Client: The target's only cysteine sits at this site, in a helix, flanked by acidic residues. The target is a DUF4259 domain-containing protein from Oxalobacteraceae: MGTWAIGPYGNDCAQDWVEDLQESKDLYFIEETLGNVLASEGAQELEAPYGEEGIAAAETLARLEGKGAAADEDTGEVDEWVTAVRPKYKHRPDLVEKAGRVLDLVLSEASELRQLWEEAEEYADWRASVEGIKARLAS

The starting design is an 85-residue minibinder: HNQAIAAIKALKRQLMKQYLKLRHIIFKLKKLLKKLKARNSGGSDPIIKIEQWIAKLEKDYQIFKENFLKLKAILKKLKKEEQKQ

Co-folded model of the target and the binder:
């Protein structure tokens, strides 16, 4: 197991994150995840697992906002969680802003995850997927 | 030259997969350790042993990272030589 798709949930780290998300009934776990990533702003390196969790958290926020990418075989558990939480969800522009900064860091030269994907033929597709999350959140 | 580049690309991809898997295991162990310390008053044998396991795995992760970076550098040099022909 490891990474099987370029999408936000197509890897072991993101799926483990989604399992942890199931224990939460509010936005605190997403807020904590985004904060953990932003702790690396200005640092020499954002570690790849934090990058994977940041991407998952940003996409999950987008899905709460009604701006998620199409469902697929990797989104079942997260979509169940989103369905349960969305009736109580209120727009959080503060988290949308933080998610944008997280994705900028993931796409930056400091990102270990980007450095690894740059070596893959799928880099352009991966980058477009991450940029797509950011664009949808800003829409 | 092309066969060497292809072989190095394959090895680099395998090392990248192993490196990410090891990164992920260390990350999960650190999260488990944080939960155990939050419940316990620290200093217990299981917590100390998990810390020791993490330290050993972090050493292994650094070796994989160094090897990955070496292969990346070799591949970059080979691609430049191919372009010069």
């Amino acid at each position: 197991m490891g990474t099987w798709a370029i999408g936000p949930y197509g890897n072991d780290c993101a799926q483990d994150w989604v399992e942890d998300l199931q224990e939460s009934k509010d936005l605190y776990f997403i807020e904590e995840t985004l904060g953990n990533v932003l702790a690396s702003e200005g640092a020499q390196e954002l570690e790849a697992p934090y990058g994977e969790e940041g991407i998952a958290a940003a996409e999950t926020l987008a899905r709460l906002e009604g701006k998620g990418a199409a469902a697929d075989e990797d989104t079942g558990e997260v979509d169940e969680w989103v369905t349960a939480v969305r009736p109580k969800y209120k727009h959080r522009p503060d988290l949308v802003e933080k998610a944008g900064r997280v994705l900028d860091l993931v796409l930056s030269e400091a990102s270990e995850l980007r450095q690894l994907w740059e070596e893959a033929e799928e880099y352009a597709d991966w980058r477009a997927s991450v940029e797509g999350i950011k664009a949808r959140l800003a829409s | 030259h092309n066969q060497a580049i292809a072989a190095i690309k394959a090895l680099k991809r395998q090392l990248m997969k192993q490196y990410l898997k090891l990164r992920h295991i260390i990350f999960k162990l650190k999260k488990l350790l944080k939960k155990l310390k939050a419940r316990n008053s620290g200093g217990s044998d299981p917590i100390i042993k998990i810390e020791q396991w993490i330290a050993k795995l972090e050493k292994d992760y650094q070796i994989f990272k160094e090897n990955f970076l070496k292969l990346k550098a070799i591949l970059k040099k080979l691609k430049k030589e191919e372009q010069k022909q």

How does it sit?

Consultant: Its first helix runs past target Cys13 and Leu116, with support from the second. Every structure and binding effect here is a prediction, however plausible, and none is measured.

Client: Is p.Phe27Tyr, in the binder's first helix, harmful or helpful?

Consultant: Harmful, the predictions suggest. Phenylalanine rests against target Cys13, Pro49, Tyr50 and Glu53. With the added hydroxyl no reliable pose emerges, so the cause is unclear.

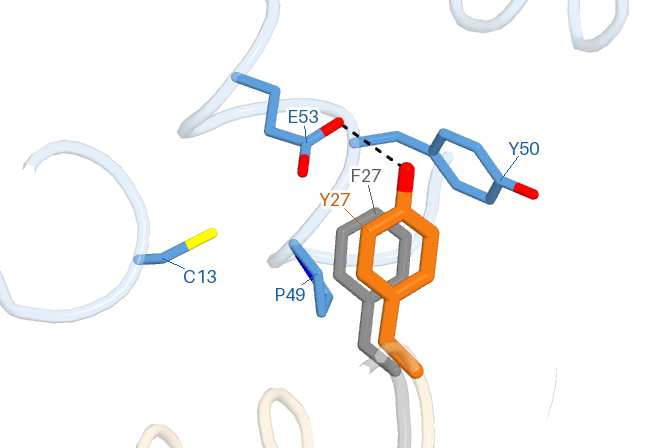
Binder p.Phe27Tyr, old side chain gray and new orange, with target Cys13, Pro49, Tyr50 and Glu53 in blue. Only one of the repeated predictions is pictured each time, with dashes for its possible hydrogen bonds; some don't hold up in repeat predictions, and the text doesn't count them.

Client: Would neighbouring p.Lys28Arg be expected to raise or lower binding?

Consultant: Neither, most likely. Arginine preserves lysine's packing and salt bridge with target Asp16, so either positive side chain seems to serve.

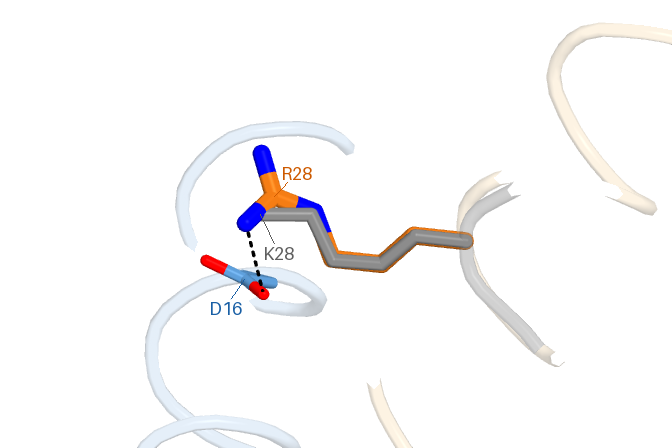
Binder p.Lys28Arg beside target Asp16.

Client: What would you expect from p.Met16Leu, p.Lys21Gln and p.Lys28Glu, all on the first helix?

Consultant: Weaker predicted binding. Originally Met16 touches target Leu116, Lys21 grazes target Met1 and Lys28 pairs with target Asp16. The candidate has no dependable pose. Glutamate facing aspartate could repel, but the mutations' effects can't be separated.

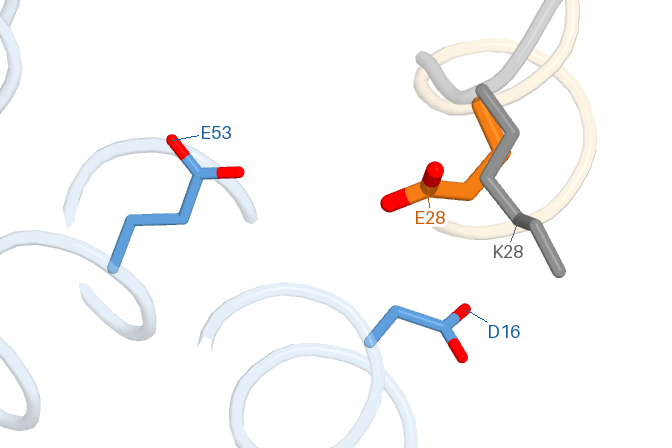
Binder p.Lys28Glu with target Asp16 and Glu53.

Client: Is the binder predicted to bind better or worse after p.Phe27Leu?

Consultant: Worse, as modelled, and its placement becomes uncertain. Leucine is hydrophobic too, but may not replace a broad ring against target Pro49 and Tyr50.

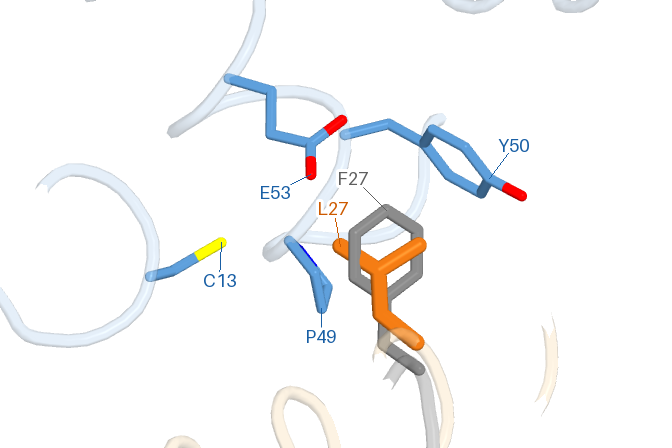
Binder p.Phe27Leu with target Cys13, Pro49, Tyr50 and Glu53.

Client: Were the second helix to carry p.Lys72Tyr, how would it fare?

Consultant: Likely on par. Tyrosine still leans on target Glu119 but forfeits the salt bridge. At target Glu112, binder Tyr61 and Lys65 gain polar contacts as binder Tyr19 loses its hydrogen bond, perhaps evening things out.

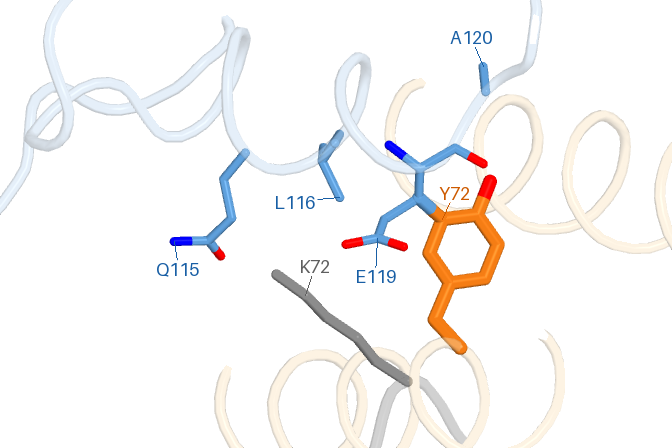
Binder p.Lys72Tyr with target Gln115, Leu116, Glu119 and Ala120.

Client: Say whether p.Lys35Arg hurts or helps.

Consultant: Neither, by prediction. This first-helix lysine only brushes target Asp20 and Glu23, and arginine makes no lasting contact, so little seems at stake.

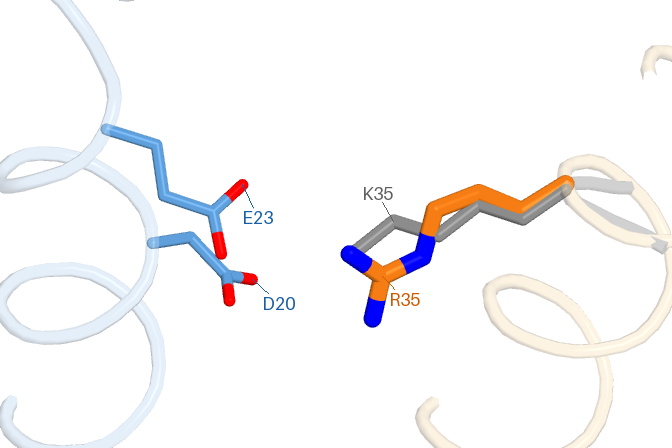
Binder p.Lys35Arg near target Asp20 and Glu23.

Client: Is p.Leu20Asn harmful or helpful?

Consultant: Predicted harmful. Leucine, midway along the first helix, meets target Leu116, whereas asparagine leaves the pose unresolved. A polar amide presumably suits that greasy partner poorly.

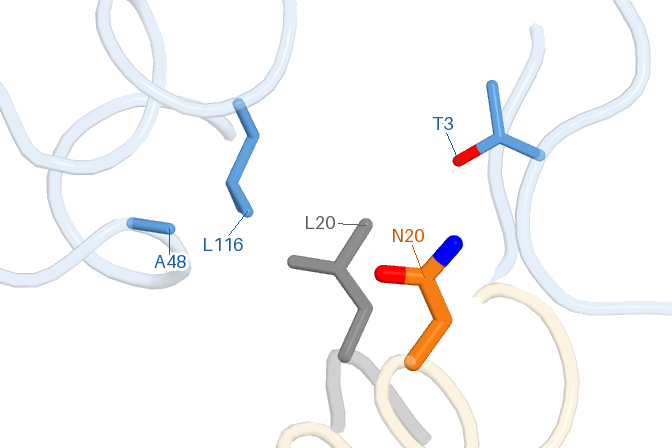
Binder p.Leu20Asn with target Thr3, Ala48 and Leu116.

Client: One turn along, would p.Arg23Ser be expected to raise or lower binding?

Consultant: Lower it, the predictions suggest. Arginine lies against target Pro49 and bridges to target Glu47 and Glu112. Serine lacks both reach and charge, which may explain why no convincing pose appears. The starting sequence remains the working design.

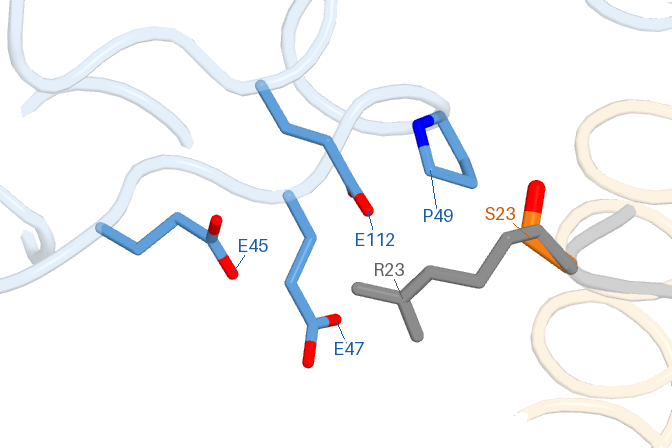
Binder p.Arg23Ser with target Glu45, Glu47, Pro49 and Glu112.

Client: What would you expect p.Lys17Met, on the same helix, to do to binding?

Consultant: Probably strengthen it. Lysine has no stable partner, and methionine just reaches target Thr3. Binder Lys9, Met16 and His24 gain contacts with target Glu121, Ala120 and Asn11 respectively, so an uncharged side chain may let the helix settle better. This becomes the working design.

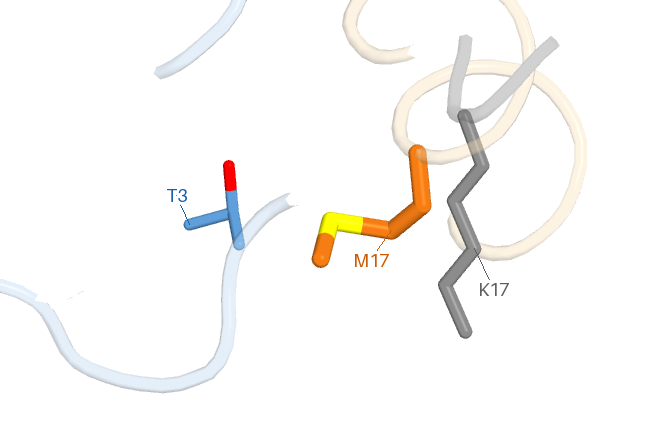
Binder p.Lys17Met beside target Thr3.

Client: Is predicted binding better or worse after p.Tyr61Phe?

Consultant: Better, as computed, so it is carried forward. Neither ring holds a target contact from this second-helix position. Binder Arg23 gains a salt bridge to target Glu45, and binder Lys65 one to target Glu112, but some packing elsewhere disappears. The contacts don't clearly explain the gain.

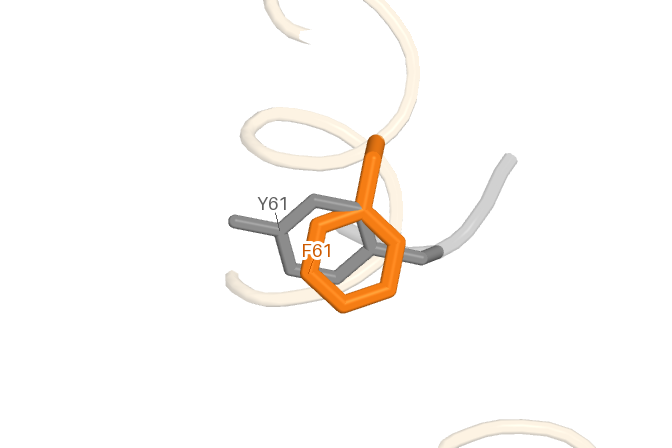
Binder p.Tyr61Phe, with no target residue close enough to draw.

Client: How would p.Arg23Lys fare against that working design?

Consultant: Likely on par, and it isn't adopted. Lysine gives up target Glu45 but retains the bridges to Glu47 and Glu112 and the packing on Pro49. A long, positive side chain apparently suffices.

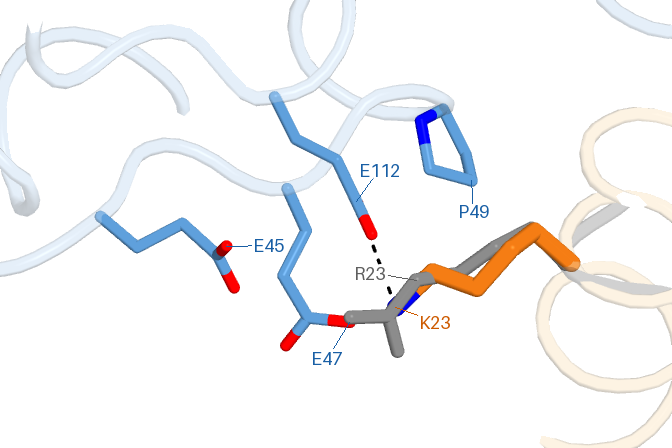
Binder p.Arg23Lys with target Glu45, Glu47, Pro49 and Glu112.

Client: Say whether p.Lys9Arg, p.Met16Leu and p.Lys79Arg together hurt or help.

Consultant: They are predicted to hurt. Position 9 still bridges to target Glu121, and position 79, on the second helix, stays unengaged. Leucine keeps methionine's contact with target Leu116 but loses Trp117, a possible cause that isn't isolated.

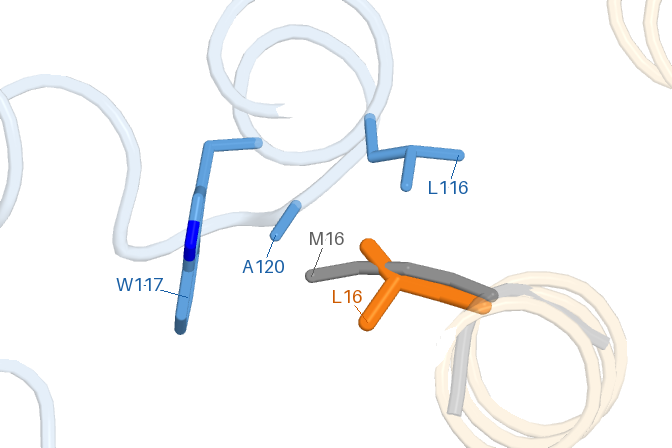
Binder p.Met16Leu with target Leu116, Trp117 and Ala120.

Client: Is combining p.Met16Leu, p.Lys21Arg and p.Phe27Tyr harmful or helpful?

Consultant: Harmful, in the model. Leucine retains both target Leu116 and Trp117 here, arginine settles against target Met1, and tyrosine adds a hydrogen bond to target Glu53. However, the bridges from binder Arg23 to target Glu47 and binder Lys65 to target Glu112 vanish, possibly outweighing those gains.

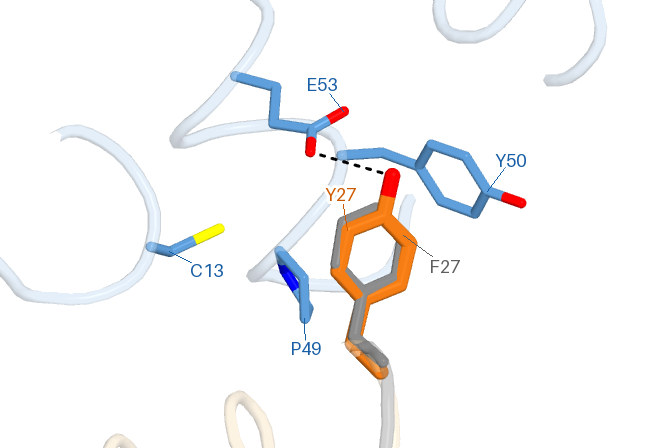
Binder p.Phe27Tyr with target Cys13, Pro49, Tyr50 and Glu53.

Client: Would p.Lys12Met, p.Lys21Arg and p.Phe27Tyr be expected to raise or lower binding?

Consultant: Most likely neither, so they aren't kept. Methionine replaces the first-helix lysine's bridge to target Glu119 with packing, while binder Lys79 picks up that acid. Arginine merely skims target Met1, and tyrosine again bonds to target Glu53. Comparison with the previous candidate casts suspicion on Leu16, though position 12 differs too.

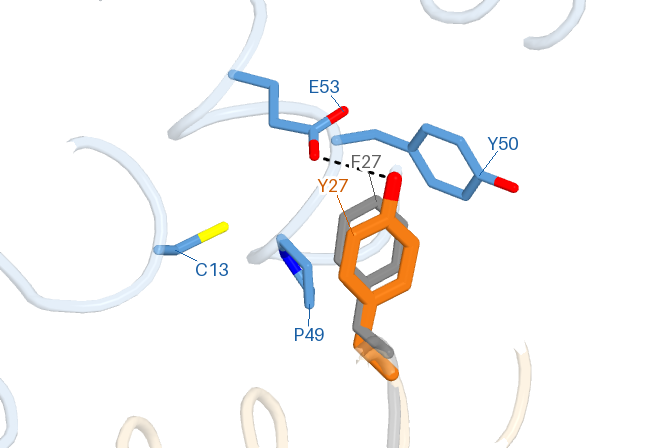
Binder p.Phe27Tyr beside target Cys13, Pro49, Tyr50 and Glu53.

Client: What would you expect p.Trp53Glu to do to binding?

Consultant: Probably nothing, and it is set aside. Neither residue engages the target from this second-helix position. Binder Lys65 loses its bridge to target Glu112 without evident cost.

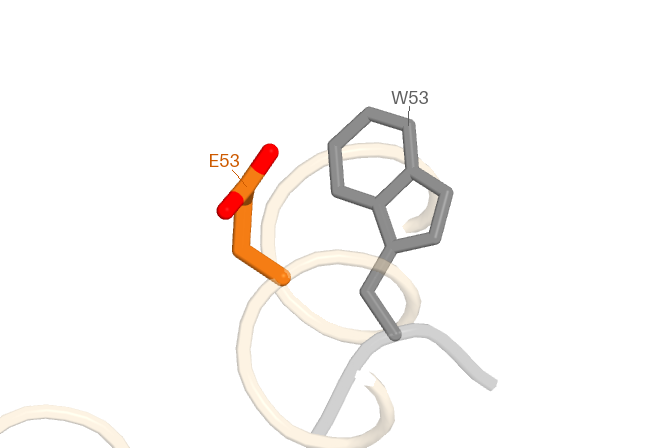
Binder p.Trp53Glu, with no target residue within drawing range.

Client: Is modelled binding better or worse after p.Leu20Tyr, p.His24Phe and p.Lys65Tyr?

Consultant: Predicted worse, with a different pose. Position 20 moves from target Leu116 to the Cys13 and Pro49 patch, while position 24 leaves that patch for Leu116. Position 65 abandons target Glu45 and Glu112 for Gly2 and Asp12. Together, the new rings may not fit the original arrangement.

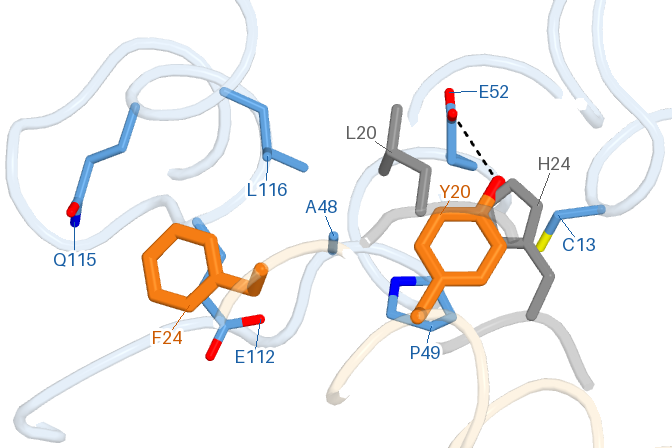
Binder p.Leu20Tyr and p.His24Phe with target Cys13, Ala48, Pro49, Glu52, Glu112, Gln115 and Leu116.

Client: Were the first helix to carry p.Arg13His, p.Met16Val and p.Arg23Lys, how would it fare?

Consultant: Likely better, making this the working design. Histidine replaces a salt bridge to target Glu122 with a hydrogen bond. Valine keeps target Leu116 and yields Trp117 to binder Met17. Lysine still bridges target Glu47 and Glu112, and binder His24 gains a hydrogen bond to target Asp12. Smaller side chains may seat the helix better. Since p.Arg23Lys alone appears neutral, the benefit plausibly involves the others, but neither can claim it individually.

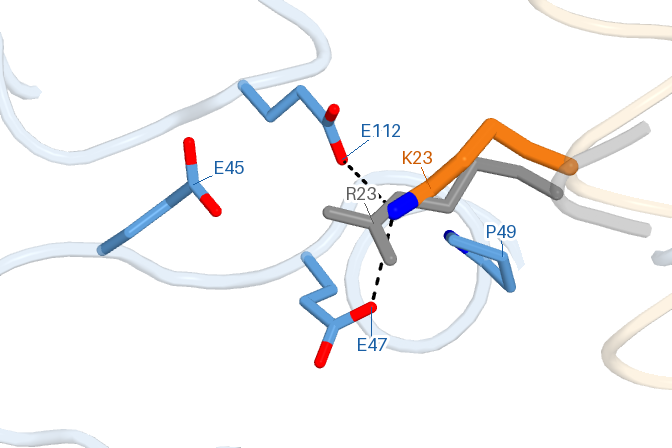
Binder p.Arg23Lys with target Glu45, Glu47, Pro49 and Glu112.

Client: Say whether p.Lys9Arg, p.Tyr19Glu and p.Phe27Tyr hurt or help.

Consultant: They hurt badly, by prediction. Arginine keeps target Glu121, and Tyr27 adds its bond to target Glu53. Glutamate at 19 still touches target Leu116 but loses tyrosine's packing and hydrogen bond with target Glu112. Repulsion between those acids is a reasonable suspect, though unproven. Binder Lys12 also lets go of target Glu119.

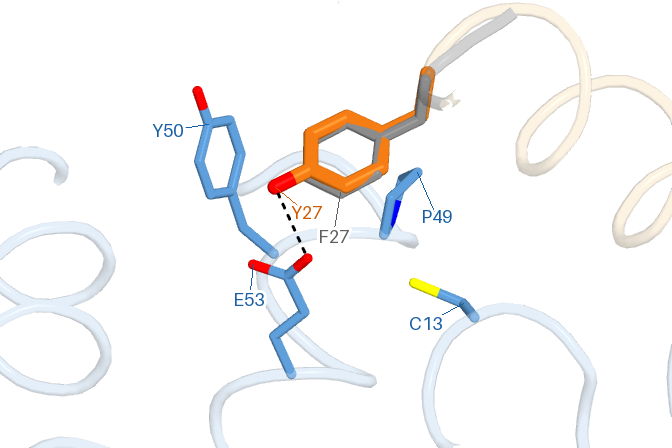
Binder p.Phe27Tyr against target Cys13, Pro49, Tyr50 and Glu53.

Client: Is p.Phe27Tyr alone harmful or helpful in the working design?

Consultant: Neither, the predictions suggest, so phenylalanine stays. Tyrosine preserves the ring's packing and bonds to target Glu53 without evident benefit. That points to the other mutations, or the combination, for the previous drop. Its poor showing in the starting design suggests that tolerance depends on the surrounding sequence.

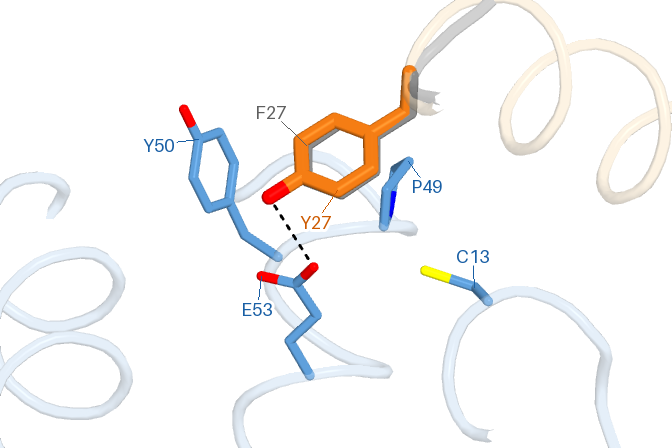
Binder p.Phe27Tyr with target Cys13, Pro49, Tyr50 and Glu53.

Client: Which design comes out best overall?

Consultant: The one carrying p.Arg13His, p.Met16Val, p.Lys17Met, p.Arg23Lys and p.Tyr61Phe. It has a confidently modelled interface and is predicted to bind far better than the start: HNQAIAAIKALKHQLVMQYLKLKHIIFKLKKLLKKLKARNSGGSDPIIKIEQWIAKLEKDFQIFKENFLKLKAILKKLKKEEQKQ

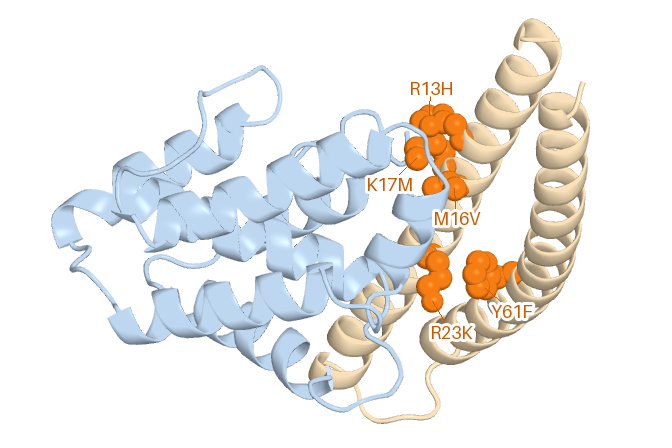
The whole final complex, target pale blue and binder pale orange, with side chains that differ from the start as orange spheres.

Client: So what does this target want from a binder?

Consultant: The predictions favor a helix with a hydrophobic face bordered by positive charges. Binder position 27 wants an aromatic ring against target Cys13, Pro49 and Tyr50, with phenylalanine the more dependable. Binder Val16, Tyr19, Leu20 and Phe68 cover target Leu116, Met17 reaches target Thr3 and Trp117, and His24 bonds to target Asp12. Phenylalanine is favored at 61, for unclear reasons.

Position 23 needs lysine or arginine for target Glu47 and Glu112, and either serves at 28 for target Asp16. Outlying charges at 12, 35 and 72 look more negotiable.

The predictions disfavor leucine at 27, asparagine at 20 and serine at 23. On the weaker evidence of combined mutations, also avoid acids at 19 or 28, leucine at 16, arginine at 9, and new rings at 20, 24 and 65 together.